# Designing a minibinder for the strand edge of a DUF1508 domain-containing protein

The most distinctive residue in this site is an isoleucine that does two jobs: its backbone pairs with a strand of the binder, while its side chain gives the binder a hydrophobic surface to rest against. It belongs to a DUF1508 domain-containing protein, the target of this 68-residue minibinder. All structures and binding outcomes here come from computational prediction, and none has been measured.

Target sequence: MSPVASDESQAPDGTPERHARYDVHLDAEQHVRWRLIAPNGRVLARSARGHVTAGACRIELDRLRRRVVDLVPVIGRATGAPGWFWSVALEPSAPVALSARTYERLESCQVSYERFVRLLTVTEPDDW

Starting binder: GLLYVVEEVYRNGERIDFTADIAAIAHEIFSDPEVLARAEQDPEGRWTVPYTDEDGNEWRMVYFTIPR

Backbone model:
């Protein structure tokens, strides 16, 4: 049975556009990494480092979600394609999350960070 | 809180691009009130902050801030 609203619409990558979610995967070094996928299906943010286990990755993500008010953001210019990216840390010298892309305009990068903060607190990770 | 926007990075007098590897140095700078107290503002309103890391590298970052 279909809802009256058009929930049957599909995002290009198959992700429902109504909800953000976390994606978890193994990198080339077989370390666990997370990504935050925005409701429109695009990757908004990624972990700054790989983790030895899924449990360690989850502990860091949960810590990040609990300490949003302690985040220290920096925006900088990226090498390569002209653009900006953001980096955020909880403690000195160690970023915990990065923007998943660069942005041609500074304002777009700033909006991306603000969206990351909002989604981080309201998006619950699955069991992994 | 403040959002720090880094426009220029110098390491030992050489201008370099801000990369993910450089982000750690930026976070050291912007989390330390004593380092930030040494920043000097130019006539256009941008700040330049000097910083010497543990390895003796001399950094300068040219930045401005945005309220958030």
């Amino acid at each position: 049975m279909s809802p009256v609203a058009s929930d049957e619409s599909q995002a290009p990558d198959g992700t429902p556009e109504r909800h953000a979610r976390y994606d978890v995967h193994l990198d080339a070094e077989q370390h666990v990494r997370w990504r935050l996928i925005a409701p429109n299906g695009r990757v908004l943010a990624r972990s700054a480092r790989g983790h030895v286990t899924a449990g360690a990755c989850r502990i860091e993500l949960d810590r990040l979600r609990r300490r949003v008010v302690d985040l220290v953001p920096v925006i900088g210019r990226a090498t390569g394609a002209p653009g900006w990216f953001w980096s955020v840390a909880l403690e000195p010298s160690a970023p915990v999350a990065l923007s998943a892309r660069t942005y041609e305009r500074l304002e777009s990068c700033q909006v991306s960070y603000e969206r990351f903060v909002r989604l981080l607190t309201v998006t619950e990770p699955d069991d992994w | 809180g403040l959002l720090y926007v880094v426009e220029e990075v110098y390491r030992n007098g050489e201008r370099i691009d801000f990369t993910a590897d450089i982000a750690a140095i930026a976070h050291e700078i912007f989390s330390d009130p004593e380092v930030l107290a040494r920043a000097e503002q130019d006539p256009e309103g941008r700040w330049t902050v000097p910083y010497t890391d543990e390895d003796g590298n001399e950094w300068r970052m040219v930045y401005f801030t945005i309220p958030r």

The isoleucine is target Ile75. In the starting model, binder Tyr4 and Val6 hydrogen-bond to its backbone, and binder Leu3 and Val5 pack against it. A binder loop and the first helix cover the adjoining target sheet, while the fourth strand reaches the target's helical residues Leu106 and Gln110.

Each variant makes one substitution in the incumbent, meaning the best binder so far, and is judged against it.

## The loop and the rim of the site

D17L is expected to make little difference. In the binder's loop, Asp17 touches target Thr79 and hydrogen-bonds to it. Leucine gives up that bond but lies against target Ala78 and Thr79, and binder Arg15 also comes into contact with Thr79. The added packing may offset the lost polar interaction.

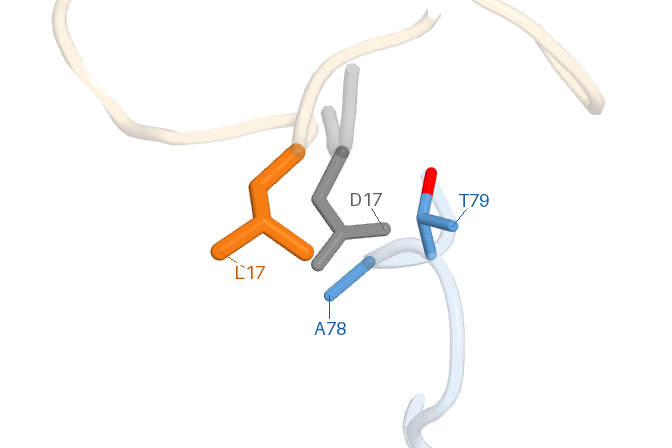
D17L beside target Ala78 and Thr79, with the old side chain in gray, the new one in orange and target residues in blue. The close-ups each come from a single predicted structure, whose polar contacts are dashed; a bond that most other predictions lack is treated as absent in the text.

A20S, in the first helix, should neither help nor hurt. Binder Ala20 only grazes target Phe85 and Leu98. Serine makes steadier contact with Leu98, but its hydroxyl finds no hydrogen-bonding partner on the target.

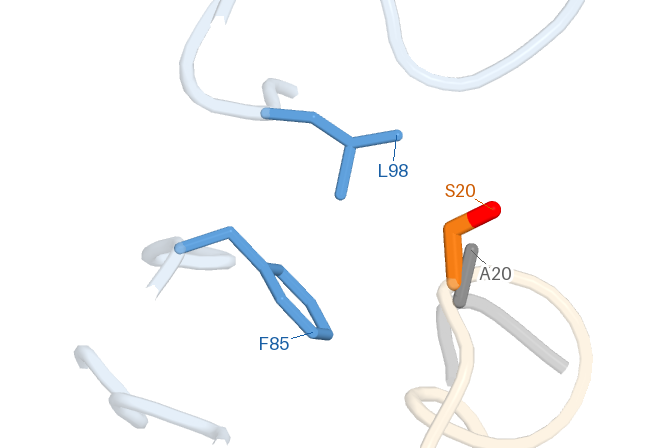
A20S with target Phe85 and Leu98.

With F64V, predicted binding stays about the same. Binder Phe64, on the fourth strand, rests against target Leu106, whereas the shorter valine has no lasting contact with the target. The ring's contribution therefore seems dispensable.

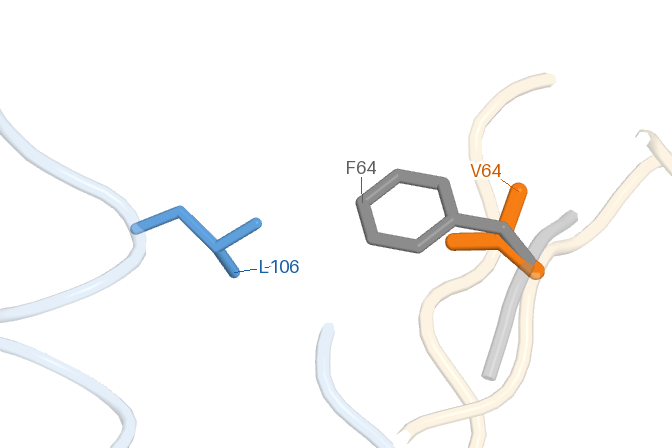
F64V next to target Leu106.

D17I is also expected to be neutral. Isoleucine cannot make the aspartate's hydrogen bond and only brushes target Thr79, while binder Glu28 loses touch with target Ser93. With two nonpolar replacements tolerated, the Asp17 side-chain bond looks optional in this design.

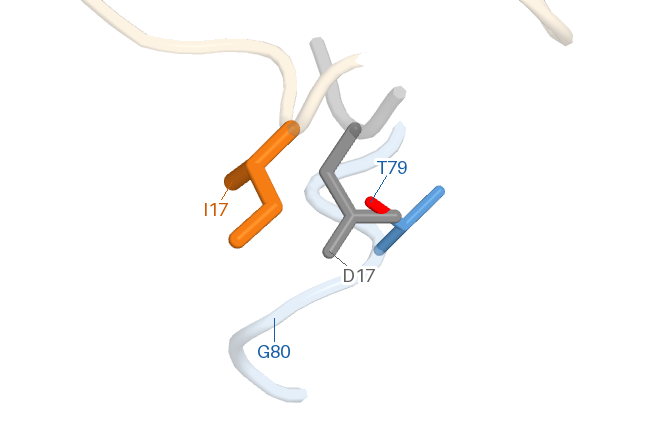
D17I with target Thr79 and Gly80.

Y4F is predicted to leave binding much as it was. Binder Tyr4 pairs with target Ile75 through its backbone, and phenylalanine keeps that pairing while adding a backbone bond to target Pro73. Binder Glu28 also gains one to target Pro92. Strand pairing needs no tyrosine hydroxyl, which may explain the tolerance.

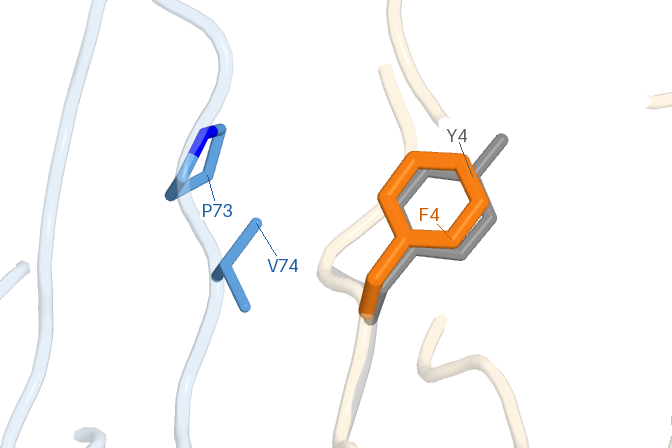
Y4F alongside target Pro73 and Val74.

No real change is expected from R68P. Neither arginine nor proline holds a contact with the target from this position at the binder's C-terminus. The starting design remains the incumbent.

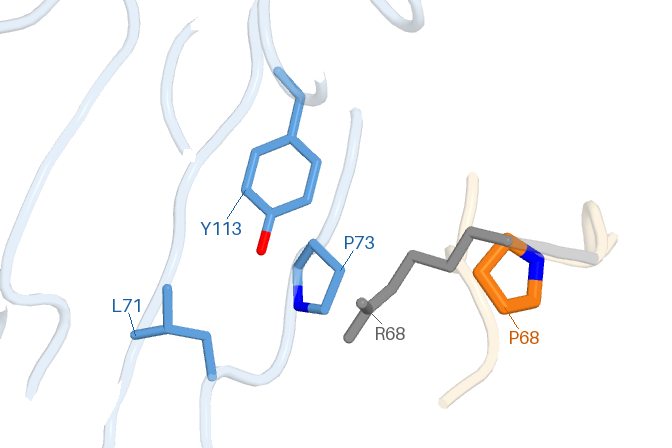
R68P with target Leu71, Pro73 and Tyr113.

## The face of the target sheet

F18V is expected to hurt badly. From the binder's loop, Phe18 spreads over target Val74, Gly76 and Phe85. Valine keeps the latter two contacts but falls short of Val74. A glycine leaves room on the face of a sheet, and a short, branched side chain plausibly fills that room less well than a ring.

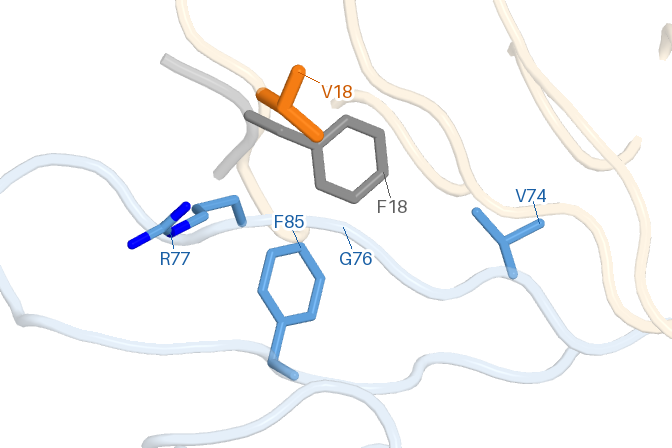
F18V with target Val74, Gly76, Arg77 and Phe85.

A20E is expected to help, and this variant becomes the incumbent. Where alanine only skimmed target Phe85 and Leu98, glutamate lies against Leu98 and forms a salt bridge with target Arg46. Binder Tyr4 also picks up target Val72. Serine reached Leu98 without benefit, so the charge pair is the likelier source of the gain.

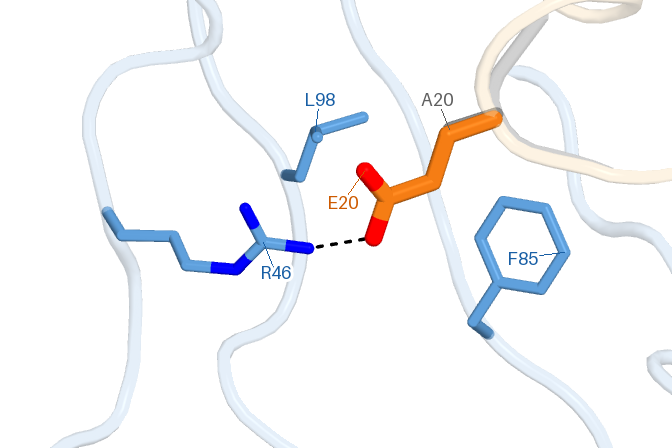
A20E with target Arg46, Phe85 and Leu98.

The charge reversal E28R comes out roughly neutral in the prediction. Binder Glu28, on the first helix, touches target Ser93, while arginine settles on no target residue. That peripheral contact appears to count for little.

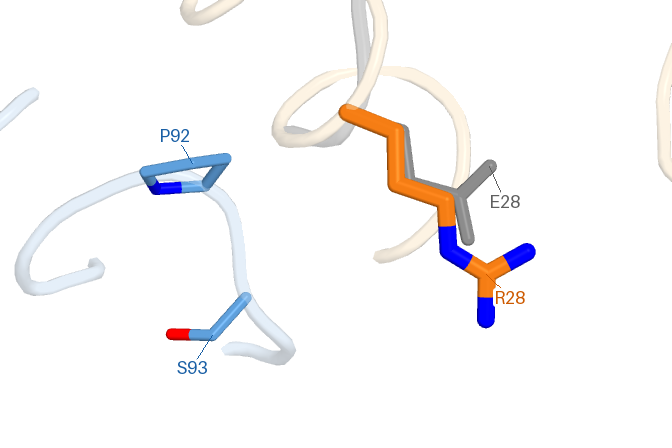
E28R near target Pro92 and Ser93.

H27F is expected to hurt. On the same helix, binder His27 nestles among target Val74, Ser87, Val88, Ala89 and Pro95, and hydrogen-bonds to Ser87. Phenylalanine keeps all these neighbours and adds target Val72, but it cannot make the hydrogen bond. Binder Asp17 also loses its bond to target Thr79, although earlier variants tolerated that. The likelier cost is covering the polar Ser87 without offering it a partner.

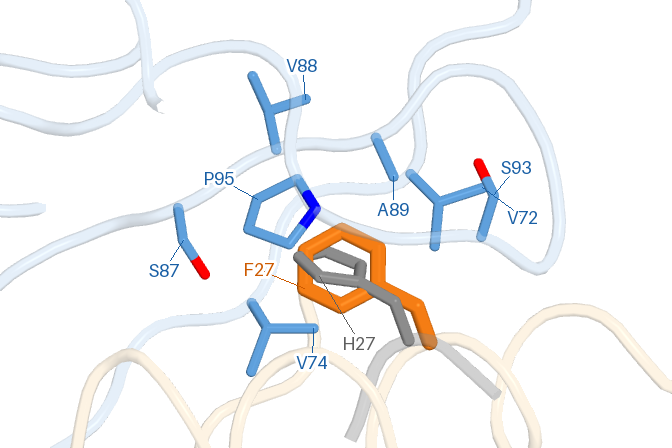
H27F among target Val72, Val74, Ser87, Val88, Ala89, Ser93 and Pro95.

For F18L, the expectation is little change, so the incumbent keeps phenylalanine. Leucine stays on target Gly76, loses Val74 and Phe85, and gains a backbone hydrogen bond with target Arg77. Nearby, binder Asp17 releases target Thr79 and binder Thr19 touches it instead. This rearrangement of loop contacts may compensate in a way that valine did not.

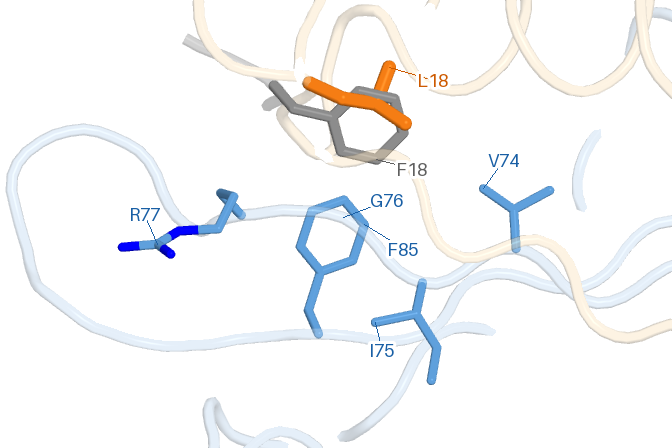
F18L with target Val74, Ile75, Gly76, Arg77 and Phe85.

## Between the strand edge and the target helix

R68Q is predicted to help and is carried forward with A20E. In the incumbent, binder Arg68 now rests on target Pro73, whereas glutamine makes only glancing contact with target Tyr113. These contacts do not explain the gain. Removing the positive charge is not a clear answer either, since proline did that in the starting design without benefit.

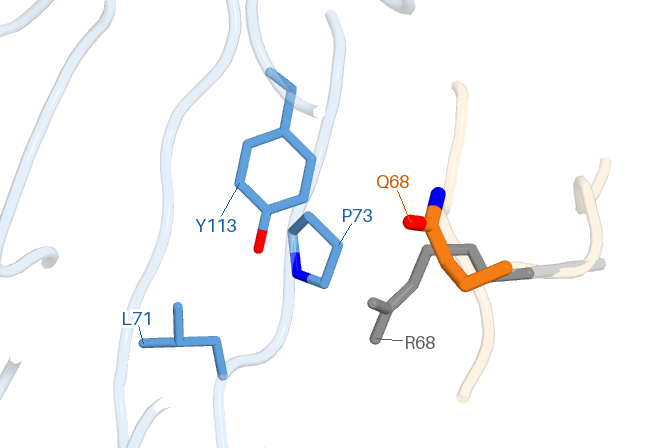
R68Q with target Leu71, Pro73 and Tyr113.

V5L, on the binder's first strand, is expected to hurt. Val5 fits against target Ile75 and Leu106. Leucine keeps both and also reaches target Trp84, but binder Ile66 comes away from target Gln110. The extra bulk may disturb the fit against the target helix, even as it adds a local contact.

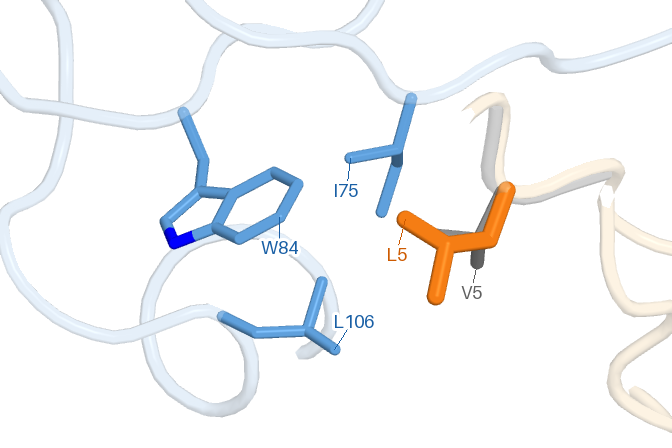
V5L with target Ile75, Trp84 and Leu106.

V5M should hurt a great deal, according to the prediction. Methionine touches target Ile75 and Leu106 just as valine does, so the contacts alone do not account for the drop. Together with leucine, it suggests that this position prefers a compact, beta-branched residue, a shape that also favors strand conformation.

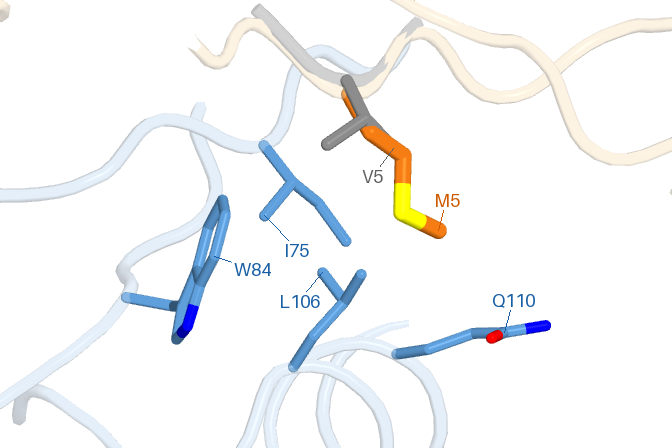
V5M with target Ile75, Trp84, Leu106 and Gln110.

## Both sides of the paired strands

A23L is expected to have no appreciable effect. Binder Ala23, in the first helix, scarcely reaches target Ser87 and Pro95. Leucine makes firmer contact with target Phe85 and Ser87, but binder Glu20 loses its packing against target Leu98. The gain and loss may cancel.

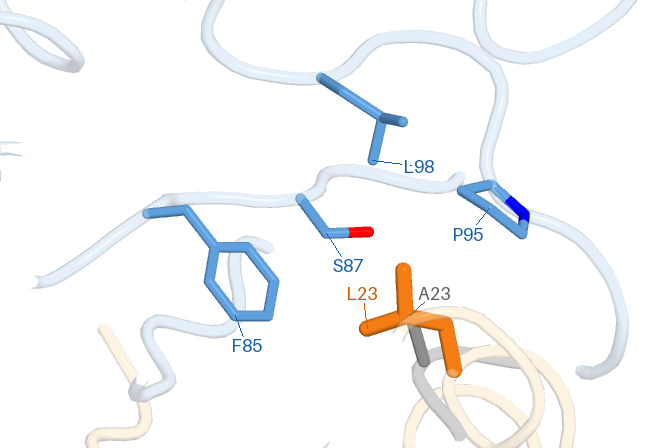
A23L with target Phe85, Ser87, Pro95 and Leu98.

L3Y leaves predicted binding about level. Binder Leu3 sits against target Pro73 and Ile75. Tyrosine retains both, extends to target Gln110 and Tyr113, and hydrogen-bonds to target Glu114 and the Gln110 backbone. Elsewhere, binder Ala24 meets target Pro95, binder His27 bonds to the target Ser87 backbone, and binder Glu28 touches target Ser93, while binder Ser31 leaves target Pro92. The contacts do not explain why this richer interface brings no benefit, and Leu3 stays.

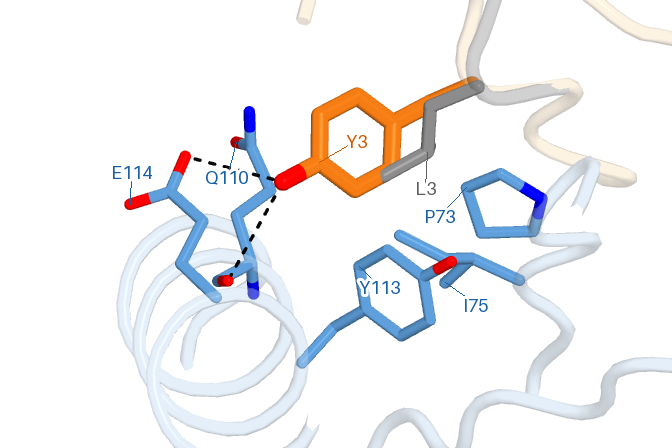
L3Y with target Pro73, Ile75, Gln110, Tyr113 and Glu114.

A23F is expected to help, giving a new incumbent. In place of alanine's marginal contacts, the ring spans target Val74, Gly76, Phe85, Trp86, Ser87 and Leu98. Binder Leu3 gains target Gln110 and binder His27 gains target Ser93, while binder Phe18 gives up Val74 and binder Ser31 loses target Pro92. Since leucine was neutral here, hydrophobicity alone seems insufficient. A broad, flat ring probably suits the open space beside Gly76 better.

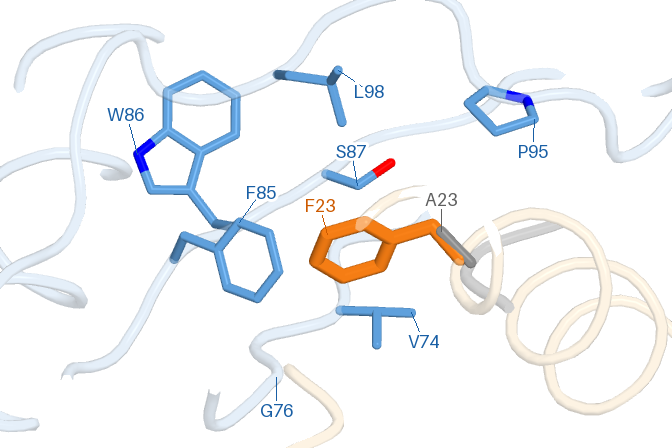
A23F with target Val74, Gly76, Phe85, Trp86, Ser87, Pro95 and Leu98.

F18L, now made with binder Phe23 in place, is expected to hurt severely, and the incumbent stands. Binder Phe18 covers target Gly76 and Phe85, while leucine keeps only Gly76 and adds a backbone hydrogen bond to target Thr79. Binder Asp17 loses all its bonding and packing with Thr79. New contacts from binder Phe23 to target Ile75 and from binder Ser31 to target Pro92 apparently do not compensate.

The same substitution was neutral earlier, when it came with a backbone bond to target Arg77 that is absent here. That difference may matter, or the two binder rings may work best as a pair. Either way, tolerance of a substitution needs rechecking once its neighbours change.

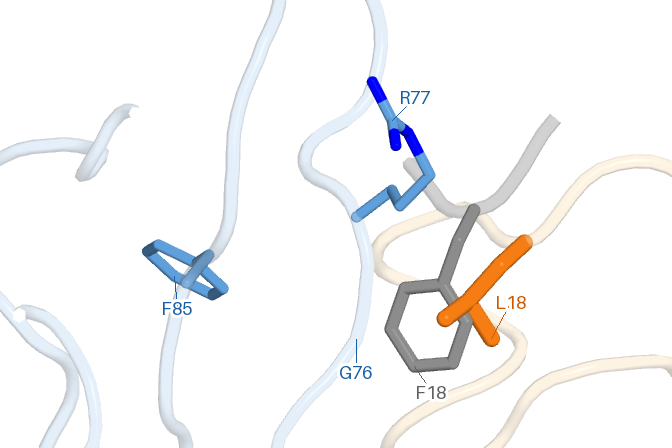
F18L with target Gly76, Arg77 and Phe85.

## The whole interface

The best design carries A20E+A23F+R68Q. It is predicted to bind far better than the start, and its interface is modelled with confidence.

Final binder: GLLYVVEEVYRNGERIDFTEDIFAIAHEIFSDPEVLARAEQDPEGRWTVPYTDEDGNEWRMVYFTIPQ

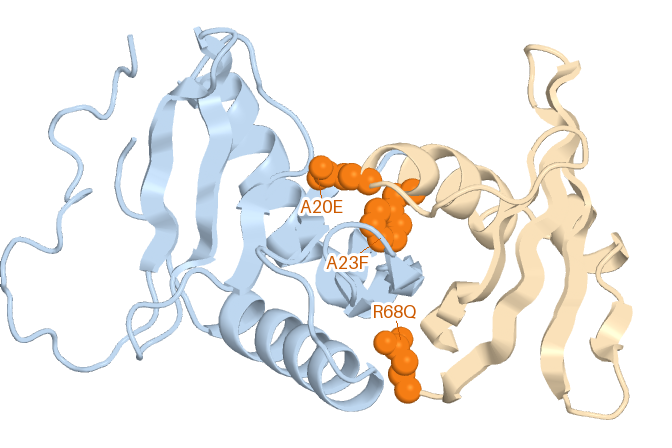
The final complex, with the target in pale blue, the binder in pale orange and the side chains changed by A20E+A23F+R68Q as orange spheres.

Against this target, the predictions favor a binder strand whose positions 4 and 6 pair with the backbone at target Pro73 and Ile75, with a compact valine at position 5 facing target Ile75, Trp84 and Leu106. Over the sheet, they favor phenylalanines at binder positions 18 and 23 around target Gly76 and Phe85. Two polar residues flank that patch: a glutamate at binder position 20 for target Arg46, and a histidine at 27 that both packs and hydrogen-bonds to target Ser87. Glutamine is preferred to arginine at binder position 68, for reasons that remain unclear.

Binder positions 3, 4, 17, 28 and 64 tolerate the substitutions tried without gaining from them. The changes to avoid, on these predictions, are a longer side chain at position 5, a purely nonpolar ring at 27, and an aliphatic replacement at 18, where valine is costly and leucine is tolerated only in a design without Phe23.